# Fitting a nanobody to the helices of SUS1

A surface of leucines and aromatic rings, interspersed with acids and amides, poses two problems at once. A binder has to shield the greasy groups from water while leaving the polar ones solvated or giving them new partners. The helices of the transcription and mRNA export factor SUS1, from a yeast of the family Pichiaceae, present just such a surface.

The target sequence: MSDLYEKIQGELVSSGKYKEIYNLLETELRNSGWYDNFLNLTIDTVEGTPDSDLQFGKLVNMLQDKGIESVPDEVKVKVLQKIAQFLDDVVE

The starting nanobody: QVQLQESGGGLVQAGGSLRLSCAKSGRIALTLIMGWFRQAPGKEREFVAAIMMSSGITNYADSVKGRFTILRDKGMNTAYLQMNSLEPEDTAVYYCAALVLDILANSMDLFWGQGTQVTVSS

Modelled complex:
């Protein structure tokens, strides 16, 4: 498990493919509305509450409570599929 | 595993300046937010500043607005805290924090550095 993770990470870094995966993830988070909701929550909190500690604390707590589950499955699948495509292209 | 390394702390006279740095290792994961917290002896850890790494949007505690500036280097997964007009009340251990999304590990977690001491003498 961690051995496989380290091998995949190593291939993505050494090949430079890491940046393509990173850009795909950002794009899909924006397209799904996840990133916009995240940004809007931050803006709404600042405009509605002058106490910045409370605003940031609420955001962090929300993300910690939901964790990876807040990311749409479609986004996770697209990113994992791209990694799999890369691995197929690299392995003869 | 993600690791955060702070640097730049030290002793400075009131009215002086310091710049803290925080660098994240474990590069495959997406850094969503980097921020700084501080803890003075006998007090709870308090928020100082944060920056959204993609957009550059910043947020500051009221106590540091106008004196501190958080900056980012997207390519280096690094955040900086420029601290100006330092006061003895700013004396604390400053901790870097990062919210990190790792699709390959299927995780989203908040990571903390070990902290760097800032001491402001009167």
């Amino acid at each position: 498990m961690s051995d496989l993770y380290e091998k995949i990470q190593g291939e993505l870094v050494s090949s430079g493919k890491y940046k393509e995966i990173y850009n795909l993830l950002e794009t899909e988070l924006r397209n799904s509305g996840w990133y916009d909701n995240f940004l809007n929550l931050t803006i709404d909190t600042v405009e509605g509450t002058p106490d910045s500690d409370l605003q940031f604390g609420k955001l962090v707590n929300m993300l910690q409570d939901k964790g990876i589950e807040s990311v749409p499955d479609e986004v996770k699948v697209k990113v994992l599929q791209k990694i799999a495509q890369f691995l197929d292209d690299v392995v003869e | 595993q993600v690791q955060l390394q702070e640097s730049g702390g030290g002793l400075v006279q009131a009215g002086g300046s310091l710049r803290l740095s925080c660098a994240k290792s474990g590069r495959i994961a997406l850094t969503l937010i980097m921020g700084w917290f501080r803890q003075a002896p006998g007090k709870e850890r308090e928020f100082v500043a944060a920056i959204m790494m993609s957009s550059g949007i910043t947020n500051y505690a009221d106590s540091v607005k106008g004196r501190f500036t958080i900056l980012r280097d997207k390519g280096m997964n690094t955040a900086y805290l420029q601290m100006n007009s330092l006061e003895p009340e700013d004396t604390a251990v400053y901790y870097c924090a990062a919210l990190v999304l790792d699709i390959l590990a299927n995780s989203m977690d908040l990571f903390w550095g070990q902290g760097t001491q800032v001491t402001v003498s009167s």

All structures and outcomes here are computed predictions, not measurements. Residues are numbered sequentially along each chain, without an antibody numbering scheme. Every change is made in the binder, and each variant is compared with the reference, meaning the best design up to that point.

## The CDR3 base and the CDR1 edge

L110G, near the end of CDR3, is favored by the calculation and enters the reference. The leucine rests against target V60, whereas glycine only grazes that residue and target F56. Binder L99 takes over at target V60 and binder A97 meets target F56, so removing bulk may let neighbors settle closer.

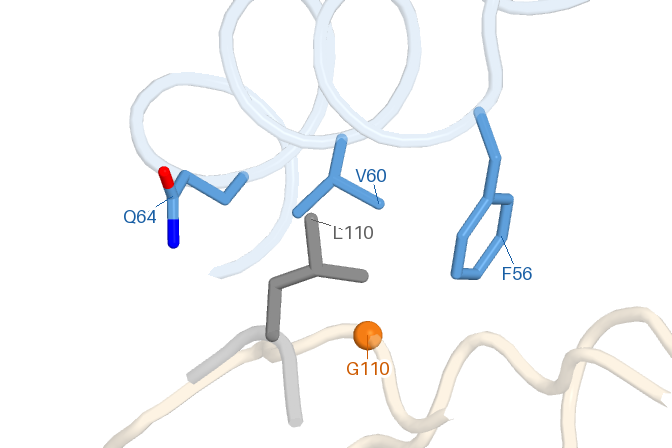
L110G beside target F56, V60 and Q64, with the old side chain gray, the new one orange and target residues blue. Dashes in these pictures mark polar contacts in a single prediction; the text counts only contacts that most of the models share.

R27H in CDR1 is also favored and is kept. Arginine lies against target V13 and Y18, while the shorter histidine leans on target Q9, which binder I28 releases. Binder L30 gains target E26 and binder M108 gains target L63, so the benefit may be partly indirect.

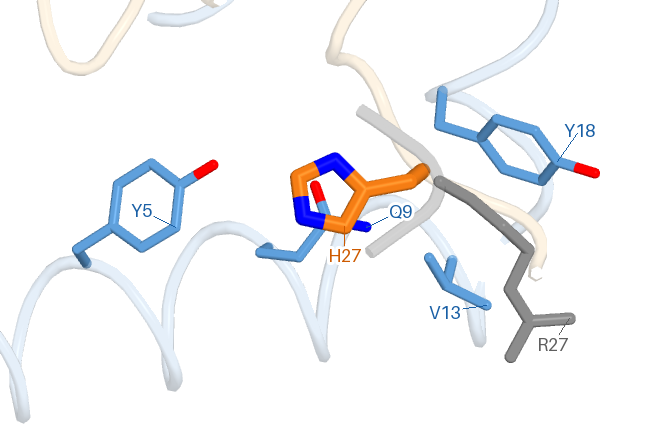
R27H with target Y5, Q9, V13 and Y18.

## Around the target's central aromatic rings

S54W with M108G is favored, and both carry forward. In CDR2, tryptophan keeps serine's contact with target Y35 and extends to target F38. In CDR3, glycine gives up methionine's packing against target W34, F38, L63, Q64 and G67, but retains the backbone hydrogen bond to Q64. Neither change can be credited separately.

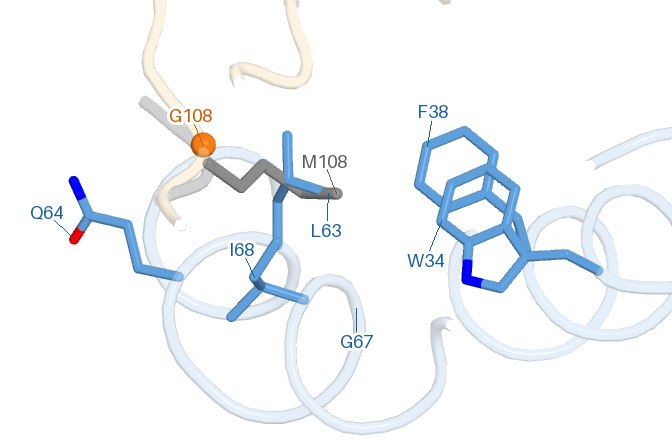
M108G among target W34, F38, L63, Q64, G67 and I68.

The calculation strongly disfavors A98F, so the reference stands. Alanine and phenylalanine both merely brush target F56. The losses are in the binder framework, where F37 and R45 leave target D53 and F47 leaves target D51. In this setting, the larger ring may shift how the nanobody sits.

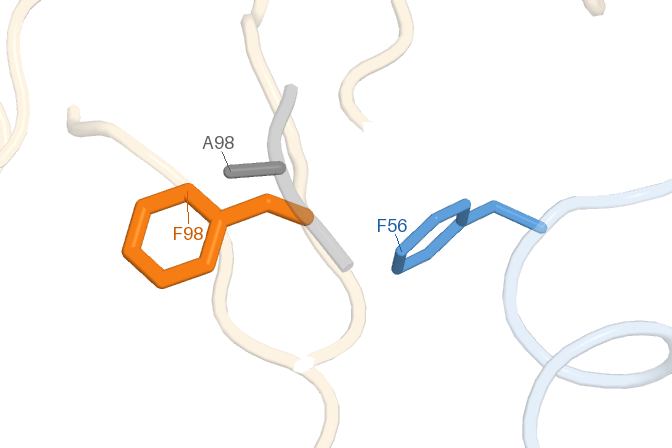
A98F near target F56.

L30M is disfavored and set aside. Methionine touches the same target residues as leucine: Y22, L25 and E26. Elsewhere, binder W54 trades target F38 for E26 and L29, and binder G108 loses its hydrogen bond to target Q64. The local contacts do not explain the decline.

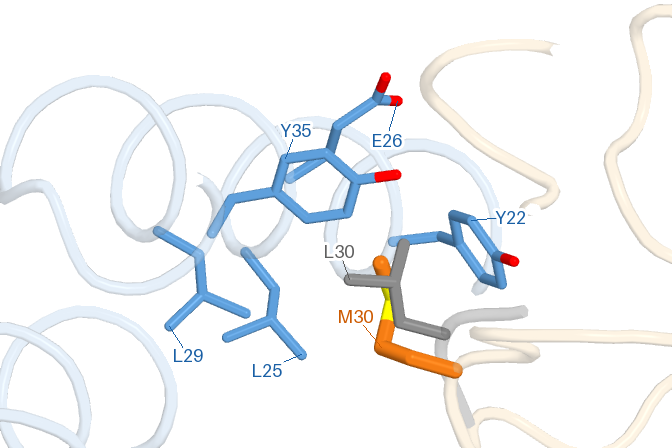
L30M with target Y22, L25, E26, L29 and Y35.

Together, M53R, W54Q and A98F are favored, and all three join the reference. Binder M53 has no steady partner, but arginine forms a salt bridge with target E26 and a hydrogen bond to target Y35. Glutamine stays against Y35 while binder M52 takes over target F38, and binder R45 gains a salt bridge to target D53. The new charge pairs plausibly help, although no change is isolated. Binder F98 still hardly reaches target F56, and given its showing alone, it may simply be tolerated here.

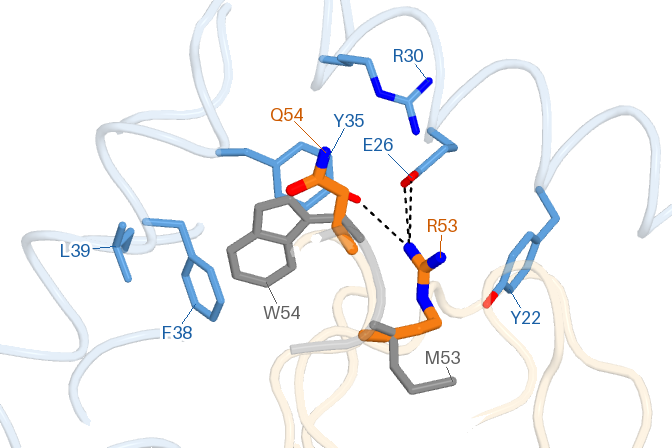
W54Q and M53R with target Y22, E26, R30, Y35, F38 and L39.

## CDR3 and CDR1 against the helical face

L30D with D102I is strongly disfavored, and the model cannot place this variant reliably. In the reference, which stays, binder L30 lies against target Y22 and L25, and binder D102 hydrogen bonds to target Y5. Putting a charge on a greasy patch and removing a hydrogen bond acceptor could each be costly.

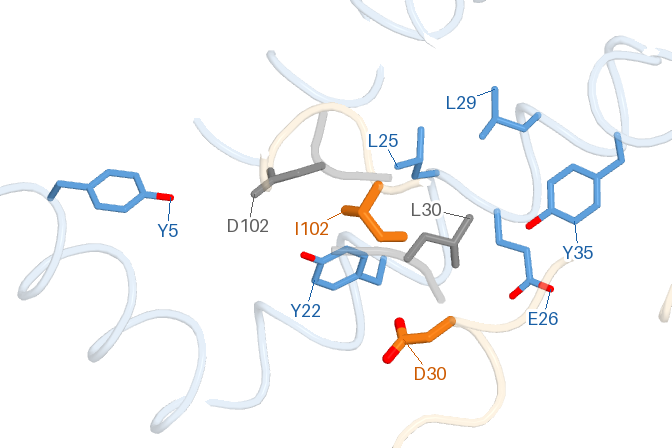
L30D and D102I with target residues including Y5, Y22, L25 and E26.

F98I plus L104H is heavily disfavored too, and is dropped. Binder F98 makes little contact, while binder L104 nestles against target Y5 and I8. A more polar histidine may suit that patch poorly, but the variant's placement is uncertain and either change could be responsible.

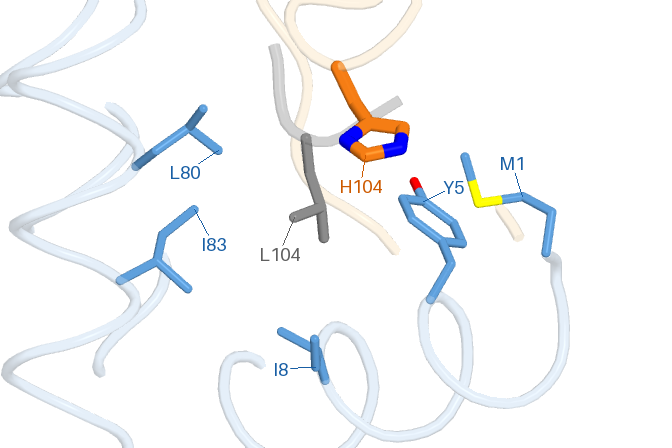
L104H, laid onto the reference pose, near target M1, Y5, I8, L80 and I83.

Pairing L101F with S107G gives a strongly disfavored variant that is not kept. Leucine touches target W34, L63 and I68, whereas the ring meets target L25, I68 and V71. Position 107 stays marginal either way. Binder L32 loses target L63 and binder R45 loses its salt bridge, suggesting a disturbance well beyond the loop.

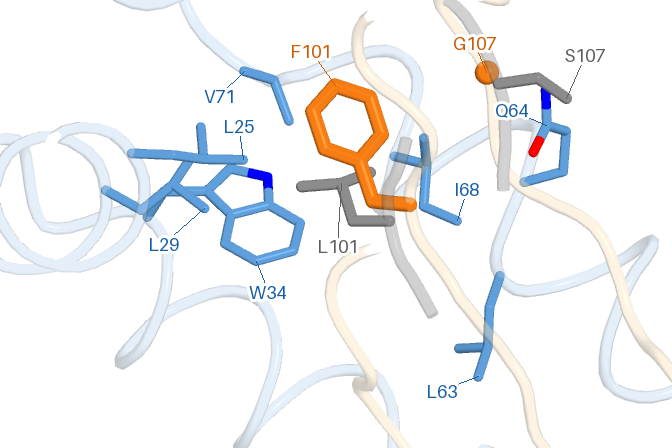
L101F and S107G amid target L25, W34, L63, I68 and V71.

L32M is disfavored by a wide margin, so leucine stays. It fits among target W34, F38 and L63, and with methionine no dependable arrangement of the complex emerges. Both side chains are hydrophobic, which suggests that leucine's compact, branched shape matters.

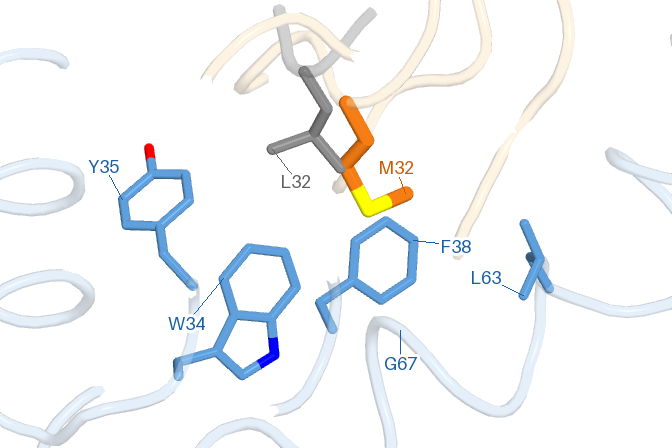
L32M with target W34, Y35, F38, L63 and G67.

Next door, I33M is also strongly disfavored and discarded. Isoleucine contacts target F38, while methionine reaches to target F56 and L59 instead. Framework packing against target D51 and D53 is lost, as is binder L101's contact with target L63. The longer chain seems to find partners at the expense of the overall fit.

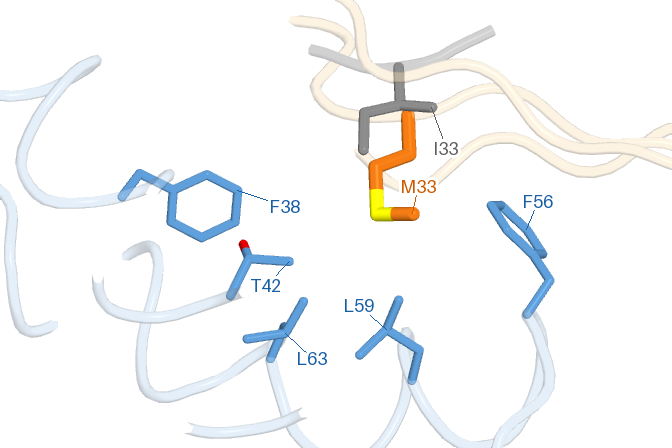
I33M beside target F38, T42, F56, L59 and L63.

D102F with S107F is sharply disfavored by the calculation, leaving the reference unchanged. Phenylalanine cannot supply aspartate's hydrogen bond to target Y5, and the second ring replaces a small serine that skims target Q64 and I68. Lost polarity or crowding could be the cause, but there is no trustworthy pose to tell them apart.

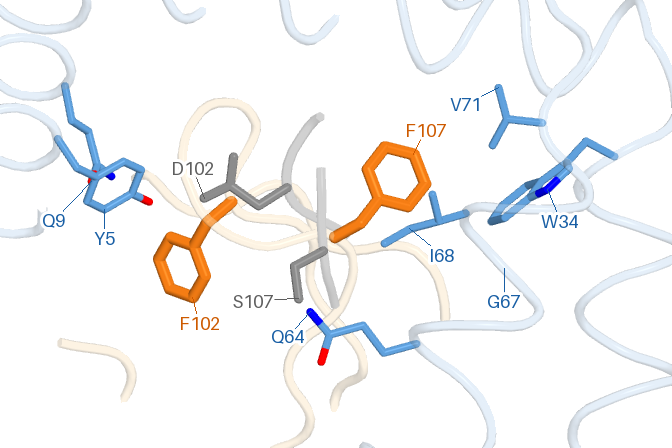
S107F and D102F with target residues including Y5, Q9, Q64 and I68.

G108N is strongly disfavored, and glycine remains. In place of glycine's backbone hydrogen bond to target Q64, asparagine bonds to the backbone of target L63 and I68 and presses against target Q64 and G67. However, binder L32 loses target L63, binder I33 loses target F38, and binder F37 loses target D53. The local gains apparently fail to repay that lost packing.

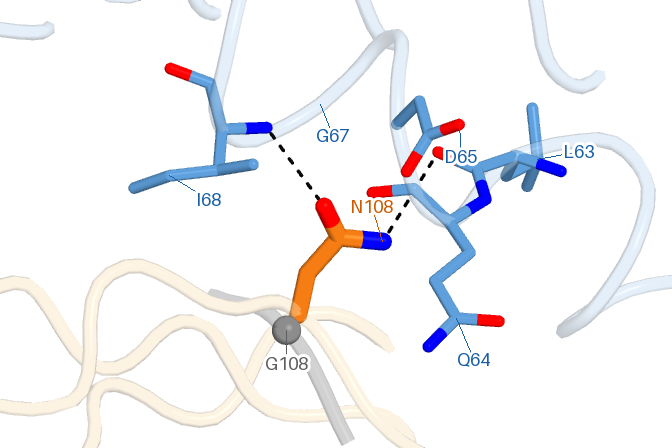
G108N alongside target L63, Q64, D65, G67 and I68.

## CDR1 and its neighboring loops

G26R combined with L30M is favored and becomes the reference. Glycine scarcely reaches target V13 and Y18, but arginine's long side chain lies against both. Methionine keeps leucine's partners, target Y22 and L25. Binder K24 and the H27 backbone now hydrogen bond to target Y22 in place of binder N77, while binder L101 loosens from target W34 and L63. The earlier result for L30M alone points toward arginine as the helpful change, but the background differs, so this remains an inference.

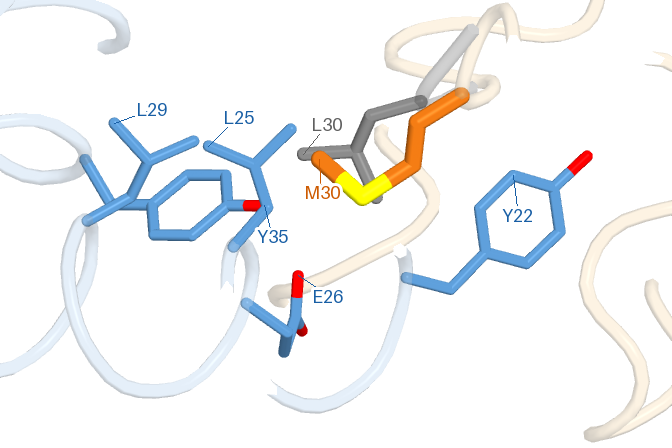
L30M in the variant carrying G26R, with target Y22, L25, E26, L29 and Y35.

I28L with R53Y is strongly disfavored, and neither is retained. Leucine preserves isoleucine's contacts with target Q9 and L12 but loses target Y18 and I21. Tyrosine finds no lasting partner, forfeiting arginine's links to target E26 and Y35. The hydrogen bonds from binder K24 and H27 to target Y22 also vanish, so both loops may contribute.

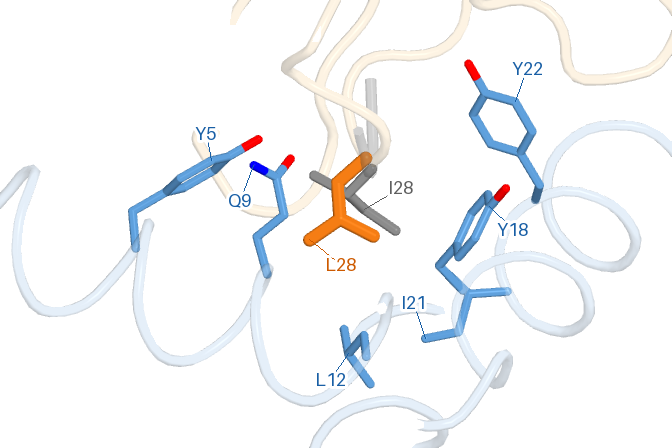
I28L with target Y5, Q9, L12, Y18, I21 and Y22.

For I28Y with Q54Y, the calculation again strongly disfavors the variant, and the reference holds. Binder I28 is enclosed by target Q9, L12, Y18 and I21, and binder Q54 rests on target Y35. Position 54 has already accommodated tryptophan, making crowding at 28 a reasonable guess, though the modelled complex is too uncertain to confirm it.

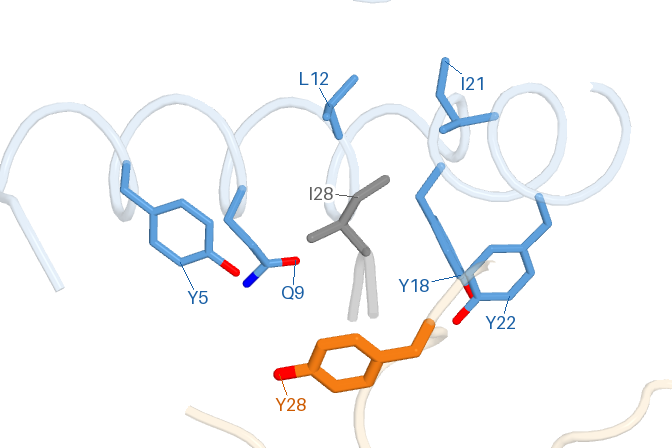
I28Y, laid onto the reference pose, among target Q9, L12, Y18, I21 and Y22.

The combination of I33V, L101F and S107G is heavily disfavored and left behind, with no reliable docking predicted. Valine shortens a side chain that touches target F38. Binder L101 and S107 make only glancing contacts in this reference, including with target I68, but the same pair of changes was disfavored earlier, so valine cannot be singled out.

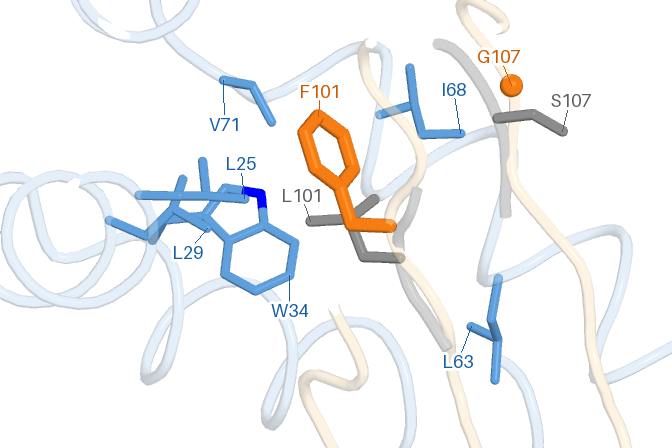
L101F and S107G near target L25, L29, W34, L63, I68 and V71.

## What SUS1 asks of a binder

The best design overall is the variant that adds G26R and L30M, and the calculation strongly favors it over the start, with a confidently predicted interface. It carries G26R, R27H, L30M, M53R, S54Q, A98F, M108G and L110G.

Its sequence: QVQLQESGGGLVQAGGSLRLSCAKSRHIAMTLIMGWFRQAPGKEREFVAAIMRQSGITNYADSVKGRFTILRDKGMNTAYLQMNSLEPEDTAVYYCAFLVLDILANSGDGFWGQGTQVTVSS

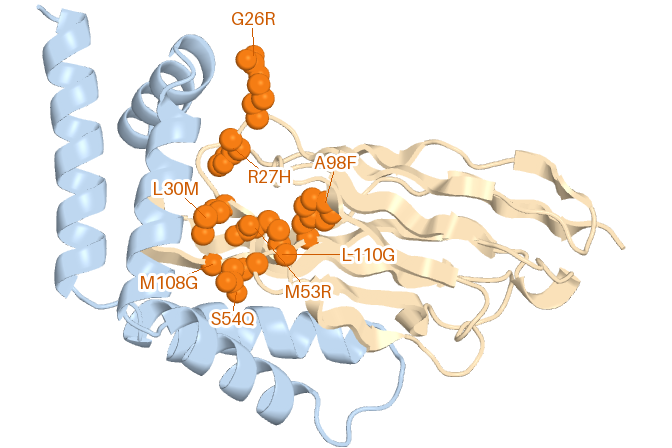
The final complex, with the target pale blue, the binder pale orange and side chains that differ from the start as orange spheres.

The predictions favor a core of branched hydrophobic side chains. Binder I28 sits among target L12, Y18 and I21, while binder L32, I33 and L99 cover the region around target F38 and L63. Binder I103 lies against target L25 and V79, and binder L104 against target Y5 and I8. Position 30 accepts leucine or methionine depending on context, and the framework rings F37 and W112 flank target F56.

Around that core, the favored design matches polar groups: binder R53 with target E26 and Y35, binder R45 with target D53, binder D102 with target Y5, and binder K24 with target Y22. A long side chain at binder position 26 covers target V13 and Y18, and glycines at 108 and 110 appear to leave room for neighbors to pack.

The predictions argue against methionine at binder positions 32 and 33, and against asparagine at 108. With less certainty, because these changes come in combinations, they also discourage replacing binder I28, R53, D102 or L104, or placing an acid at 30 or phenylalanine at 101. On this surface, a new contact needs to be weighed against the packing it displaces elsewhere.